Q: How does a small helical protein grip a site where exposed hydrophobic side chains lie among charges of both signs? The target is a uracil-DNA glycosylase-like domain-containing protein from the Terrabacteria group.

Target: MAAAHHNLPGPLVQQILETRPPLAEQIRQDPQNREFTEQGWEPVYSASPHARIVVIGQAPGRAAQESRIPWNDPSGVKLREWMGVTDEQFYDPDLISLLPMDFYYPGKGAHGDNPPRKDFAPKWHPQLLELMPNVQLILLVGAYSQKHYLDGVHAPKAQRNLTETVRAWESYLPKFLPLVHPSPLNFRWQAKNPWFEQEVIPALQKRVGEVLEGL

Starting 69-residue minibinder: SEEEENERRLRRLEPLMADPAAQIEKHEKVLETEPDLSEKFAAEFRRFIDWYKAFYEQDLAEYEERRRR

In silico complex, binder last:
């Protein structure tokens, strides 16, 4: 109800909730996820064999977990603006797959949400990515996805920290693009690093446009 | 059961009732006092604060309703 007052149109919300992503039942039933399933939670992600872009974030926040709508918060609004996509494009699994490092909300710690579980993405991401042979761009939002994928095997190694990795963004294209987390709380980082909006965001929008063009 | 689900939800909501007013106040103070906050970031931050308040009000309303059951 109050969560449904954010920016997403009601018909789109209903469409998202009616869509069954691949592997959902297997994930729900896996003993790894028992505690979340017993709470009545569903895994929060989207995928389709036709996806062209994958967005790999950290984990759903509590709002996303409880609404079952990925990126259903102010960070999601900002991310869509950064990508230059409409709500309809962002939530169309035939265009964009949303695969966080953990599909379940990990709870709150002392300084924000707890980290994603280390064993989740290695178990499930390969199976889901195998189902999506047309993916041309993978956005790595935040340090956890960057550490996992920028490992010298999936892609060139990350730099020594998040800032340097995002600064080196060109070296991961055309397939990977590292981003900082779009949280409004991250404004001090953005103020200190104006090159991000000046250089990375236009490159992101250009690459997203190229990947989605001709659909 | 409905009773078990209600108790589980109350246990999840209970910690969220701790100090959300202080978090809101903290965020409002950042908006009020941060000297180099651009107009763009300020607008984004105001939207975040409004969202956070609404989310807390939803949680509080649910907590109070379930506690009366």
């Amino acid at each position: 109800m109050a969560a449904a007052h954010h920016n997403l149109p009601g018909p789109l919300v209903q469409q998202i909730l009616e869509t069954r992503p691949p592997l959902a039942e297997q994930i729900r039933q896996d003993p790894q996820n028992r505690e979340f399933t017993e709470q009545g939670w569903e895994p929060v992600y989207s995928a389709s064999p036709h996806a062209r872009i994958v967005v790999i974030g950290q984990a759903p926040g509590r709002a996303a977990q409880e609404s079952r709508i990925p990126w259903n918060d102010p960070s999601g609004v900002k991310l869509r603006e950064w990508m230059g996509v409409t709500d309809e494009q962002f939530y169309d699994p035939d265009l964009i797959s949303l695969l966080p490092m953990d599909f379940y909300y990990p709870g709150k710690g002392a300084h924000g949400d707890n980290p994603p579980r280390k064993d989740f993405a290695p178990k499930w991401h390969p199976q889901l990515l195998e189902l999506m042979p047309n993916v041309q761009l993978i956005l790595l939002v935040g340090a956890y996805s960057q550490k996992h994928y920028l490992d010298g095997v999936h892609a060139p190694k990350a730099q020594r920290n998040l800032t340097e990795t995002v600064r080196a963004w060109e070296s991961y294209l055309p397939k990977f693009l590292p981003l900082v987390h779009p949280s409004p709380l991250n404004f001090r980082w953005q103020a200190k690093n104006p090159w991000f909006e000046q250089e990375v965001i236009p490159a992101l929008q250009k690459r997203v446009g190229e990947v989605l063009e001709g659909l | 059961s409905e009773e078990e689900e209600n108790e589980r939800r109350l246990r999840r909501l209970e910690p969220l009732m701790a100090d959300p007013a202080a978090q809101i106040e903290k965020h409002e103070k950042v908006l009020e006092t941060e000297p180099d906050l651009s107009e763009k970031f300020a607008a984004e931050f105001r939207r975040f604060i409004d969202w956070y308040k609404a989310f807390y009000e939803q949680d509080l309303a649910e907590y109070e309703e379930r506690r009366r059951r």

A: It has to cover nonpolar surface while leaving charges paired or in water. All structures and binding outcomes here are computed predictions, not laboratory measurements.

Q: Binder H27, in helix 1, grazes target L185, while K40, in helix 2, pairs with target E197 near the like-charged K78. How do H27L and K40Q affect the design?

A: The variant probably falls far below the start, which remains the running best. No reliable pose emerges. Losing the salt bridge may matter, but the two mutations cannot be separated.

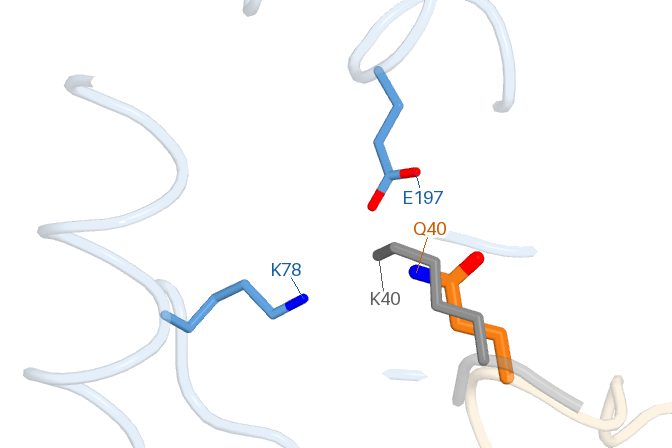
K40Q beside target K78 and E197, with the old side chain gray, the new one orange and target residues blue. Each close-up shows one of several predicted models, with close polar atoms joined by dashes; only those that persist from model to model count as bonds in the text.

Q: Binder R8 and R12 contact target Q39, R12 through hydrogen bonds, and loop residue L37 rests against target F187. Would R8K, R12L and L37F give a firmer hold?

A: No, the predicted hold is about the same, so they are dropped. K8 brushes target E38, L12 skims target W41 and E66, and F37 still meets F187. R12's hydrogen bonds seem dispensable here.

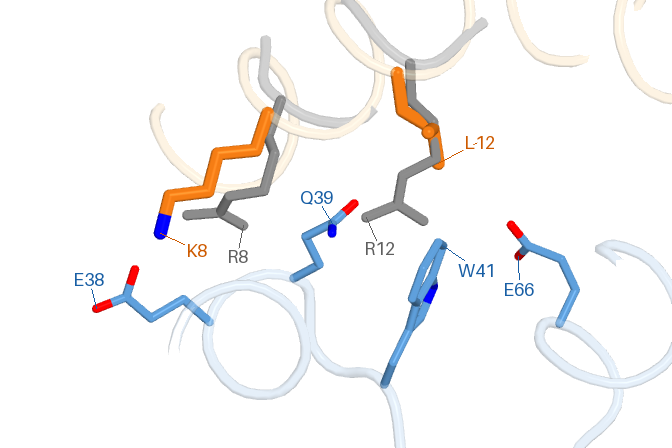
R12L and R8K with target E38, Q39, W41 and E66.

Q: Binder A22 has no steady partner, E44 pairs with target K78, and Q58 grazes target A2 and A3. Do A22G, E44D and Q58L favor binding?

A: Predicted binding hardly moves, and the start stays. D44 keeps the salt bridge, suggesting that a shorter acid suffices, while L58 lies against target M1 and A3.

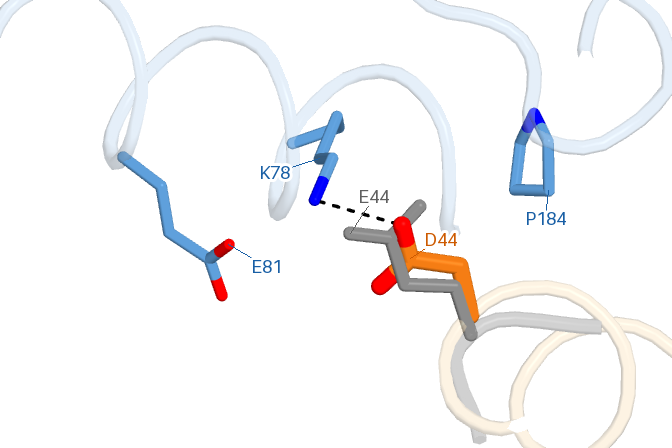
E44D with target K78, E81 and P184.

Q: Binder R9 pairs with target E66, L16 leans on target R62, and F41 covers target F187 and Q190. Would R9K, L16Y and F41G make the binder better?

A: Probably not; it looks far worse and is discarded. No dependable pose is found. Glycine removes an aromatic contact and may loosen helix 2, though the other mutations could contribute.

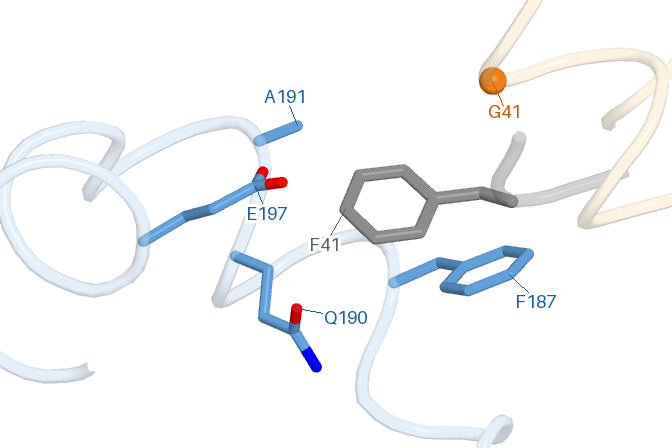
F41G with target F187, Q190, A191 and E197.

Q: Neither binder P20, in helix 1, nor A54, in helix 2, steadily touches the target. Do P20F and A54K leave binding better or worse?

A: Far better, by prediction, and this becomes the running best. F20 meets target H5 and A63, and K54 hydrogen-bonds to target N7. The pose shifts, bringing binder L16 against target A63 and E66. Both new contacts may help, as may removing a proline from a helix.

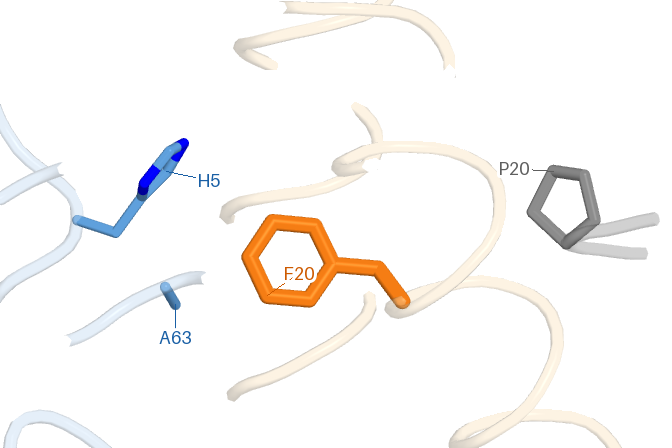
P20F with target H5 and A63, the old binder laid onto the new pose.

Q: In this pose, binder R8 and M17 lack steady partners, and F55 sits against target H5 and H6. How do R8Q, M17L and F55N compare?

A: The variant probably outperforms the running best, and all three carry forward. Q8 brushes target Q39, L17 stays unengaged, and N55 retains H5, while binder W51 picks up H6. A smaller, polar residue at 55 may let the target's histidines settle differently.

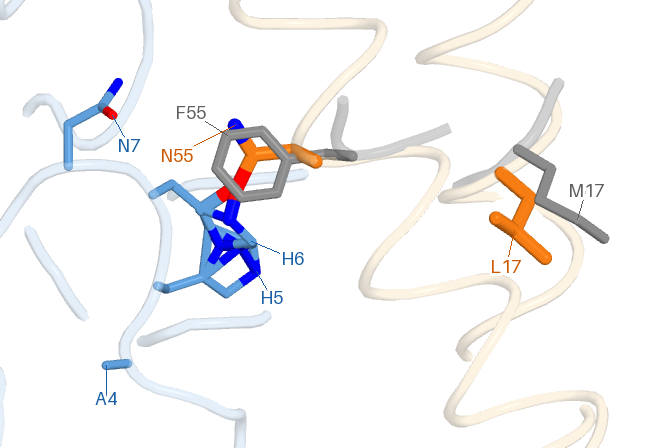
F55N and M17L with target A4, H5, H6 and N7.

Q: Along binder helix 2, E44 pairs with target K78, F45 spans target P184, L185 and F187, and K54 bonds to target N7. Would E44Q, F45L and K54R tighten the grip?

A: No, the modelled grip is weaker, so none is kept. Q44 loses the salt bridge, L45 reaches only P184, and R54 has no stable contact. Any of these losses could be responsible.

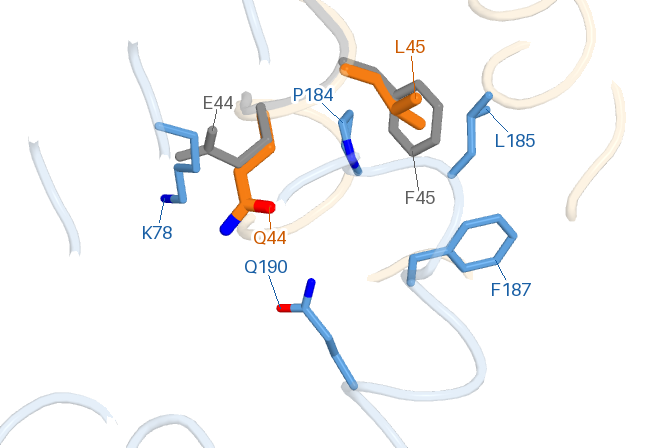
F45L and E44Q with target K78, P184, L185 and F187.

Q: Binder loop residue E34 touches target F187 and pairs with R188. N55 contacts target H5, and Q58 skims the target's N-terminal stretch. Do E34H, N55I and Q58F favor or disfavor binding?

A: They are predicted to disfavor it and are dropped. H34 replaces the salt bridge with a hydrogen bond, I55 keeps H5, and F58 meets target A4 and H5. The added packing may not repay the lost charge pair.

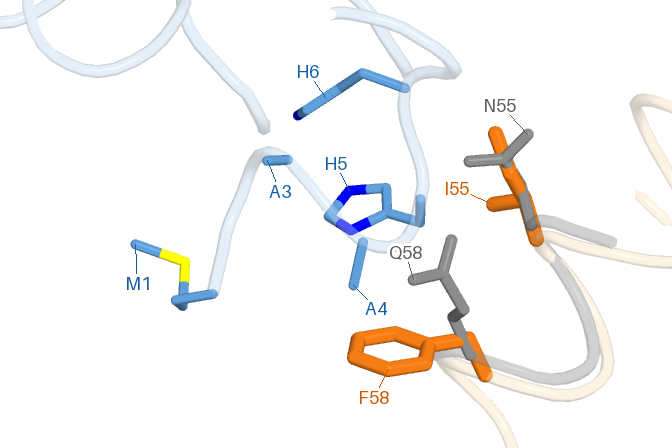
Q58F and N55I with target A4, H5 and H6.

Q: Binder F20 contacts target A63, H27 contacts target L185, and W51 lies across target H6, N72, D73 and P74. Would F20M, H27M and W51Y be an improvement?

A: Probably not; it looks unchanged, and the running best stands. M20 only grazes target H5, but M27 reaches target P184 and L185, and Y51 hydrogen-bonds to the D73 backbone. Gains and losses may cancel.

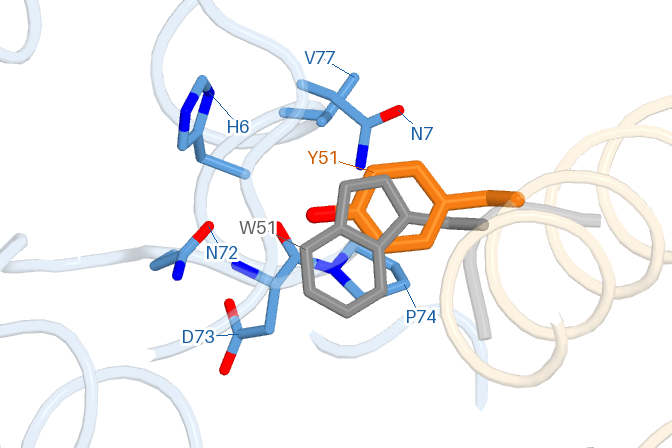
W51Y with target H6, N7, N72, D73 and P74.

Q: In helix 1, binder P15 rests on target R62, and K26 on target L185. Is binding better or worse with P15A and K26E?

A: Neither; predicted binding is about equal, and they are not retained. Both new residues keep those contacts. Position 26 perhaps touches leucine through its methylene groups, which lysine and glutamate both supply.

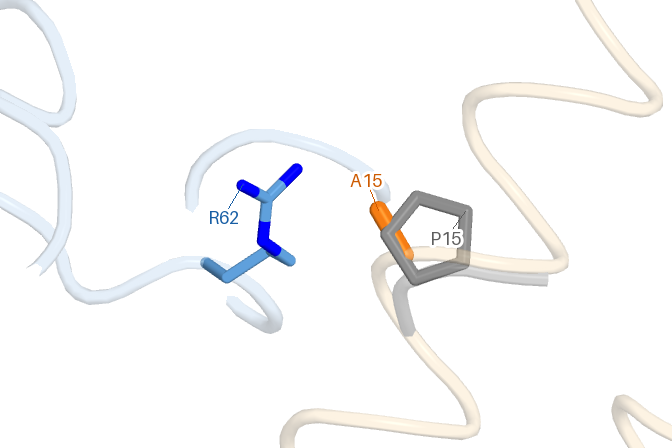
P15A with target R62.

Q: Binder Q23 just reaches target K108, and F45 covers target P184, L185 and F187. How does a variant with Q23K and F45Y fare?

A: It probably underperforms the running best and is set aside. Y45 keeps those partners and adds a hydrogen bond to the P184 backbone, but K23 has no steady contact and binder H27 loses L185. The hydroxyl may disturb nearby packing, or target K108 may repel the new lysine.

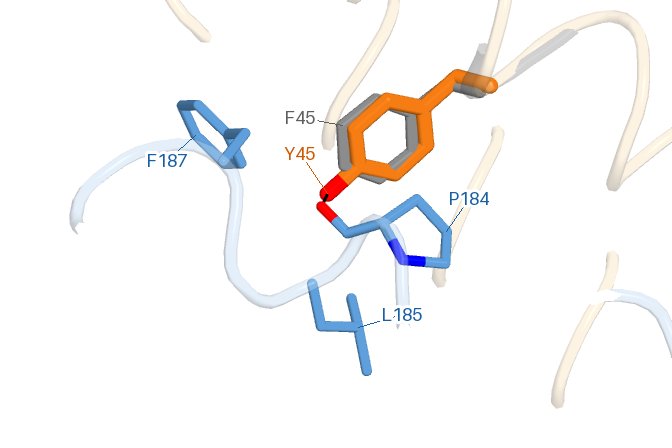
F45Y with target P184, L185 and F187.

Q: Binder L16 nestles among target R62, A63 and E66, L37 touches target F187, and R47 pairs with target E81 near K78. Would the binder hold more firmly with L16I, L37Y and R47E?

A: No, it is expected to hold far less firmly, so they are rejected. Without a trustworthy pose, the cause is uncertain. Isoleucine's branching may fit poorly, and E47 could repel E81.

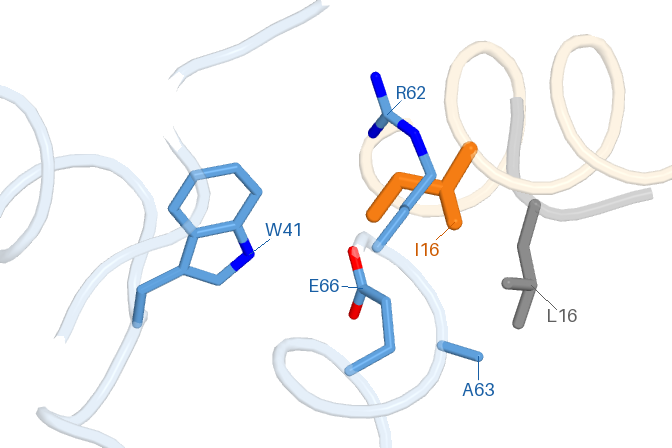
L16I with target W41, R62, A63 and E66, the variant laid onto the earlier design's pose.

Q: Binder E44 pairs with target K78, F48 covers target P74, S75, S183 and P184, and Q58 brushes target A3, A4 and H6. What do E44D, F48A and Q58L do for binding?

A: They favor it in the prediction, giving a new running best. D44 keeps its salt bridge, A48 touches only P74, and L58 settles on H6. In helix 1, Q8 and R12 gain hydrogen bonds to the backbone of target Q39 and G40, respectively. Removing the ring may let the binder reseat. E44D and Q58L were part of a neutral variant earlier, but that different background does not isolate F48A.

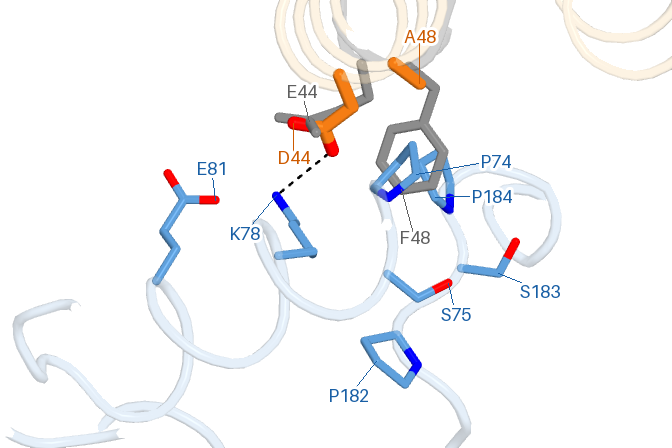
F48A and E44D with target P74, S75, K78, E81, S183 and P184.

Q: Binder L10 and R68 have no lasting contacts, and D50 grazes target H6. Would L10I, D50A and R68A help?

A: Probably not; the variant looks equivalent and is not adopted. I10 and A68 remain unengaged and A50 skims target A3, so these positions seem peripheral.

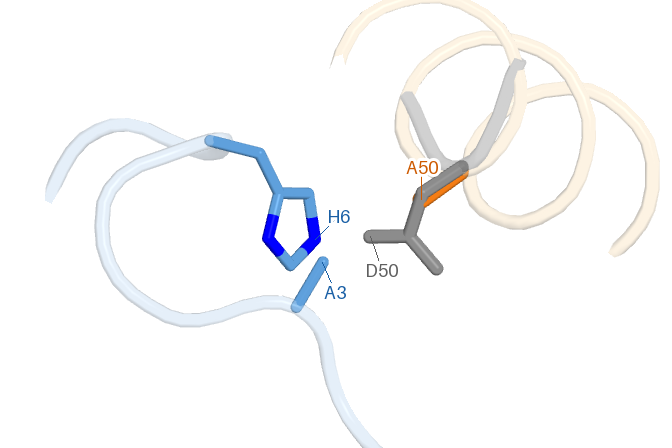
D50A with target A3 and H6.

Q: Binder Q8 bonds to the target's Q39 backbone, A48 touches target P74, and L58 touches target H6. Do the reversions Q8R, A48F and L58Q leave binding better or worse?

A: Worse, as computed, so the running best stays. F48 regains its broad contacts, but R8 and Q58 have no steady partners, and binder R12 loses its bond to target G40. This fits the idea that bulk at 48 costs contacts elsewhere, without proving it.

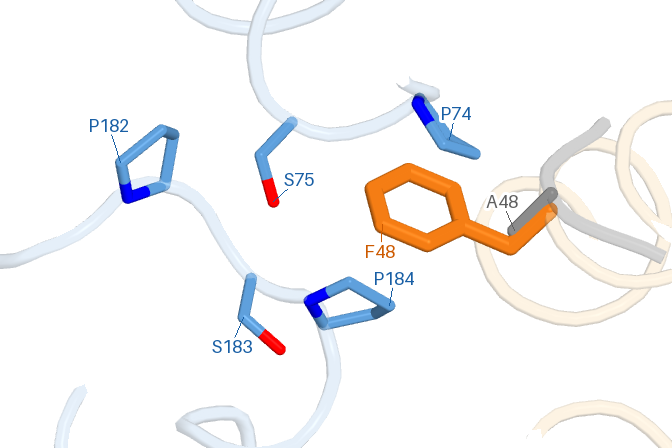
A48F with target P74, S75, P182, S183 and P184.

Q: Which design is best overall?

A: The one carrying R8Q, M17L, P20F, E44D, F48A, A54K, F55N and Q58L. It is predicted to be far better than the start, with a confidently modelled interface.

Final design: SEEEENEQRLRRLEPLLADFAAQIEKHEKVLETEPDLSEKFAADFRRAIDWYKKNYELDLAEYEERRRR

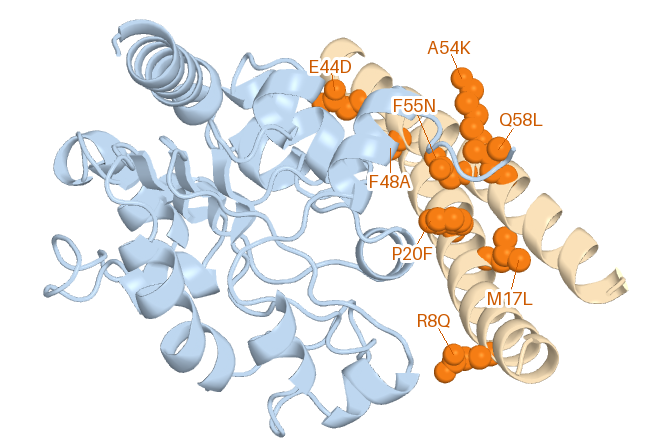
The final complex, with the target pale blue, the binder pale orange and side chains that differ from the start as orange spheres.

Q: What does this target want from a binder?

A: The predictions favor hydrophobic cover for target P184, L185 and F187, supplied by binder V30, L37, F41 and F45. Around it they favor complementary charges: binder acids at 34 and 44 for target R188 and K78, and bases at 40 and 47 for target E197 and E81. The favored design also sets binder L16 and F20 against target A63, an aromatic residue at 51 and a small one at 48 against target P74, and K54 and L58 against target H6. Binder Q8 and R12 donate hydrogen bonds to the target's backbone.

Variants that remove those charge pairs, put glycine at 41, or replace L16 or F45 are predicted to fare worse. Because the mutations come in groups, each of these preferences remains an inference.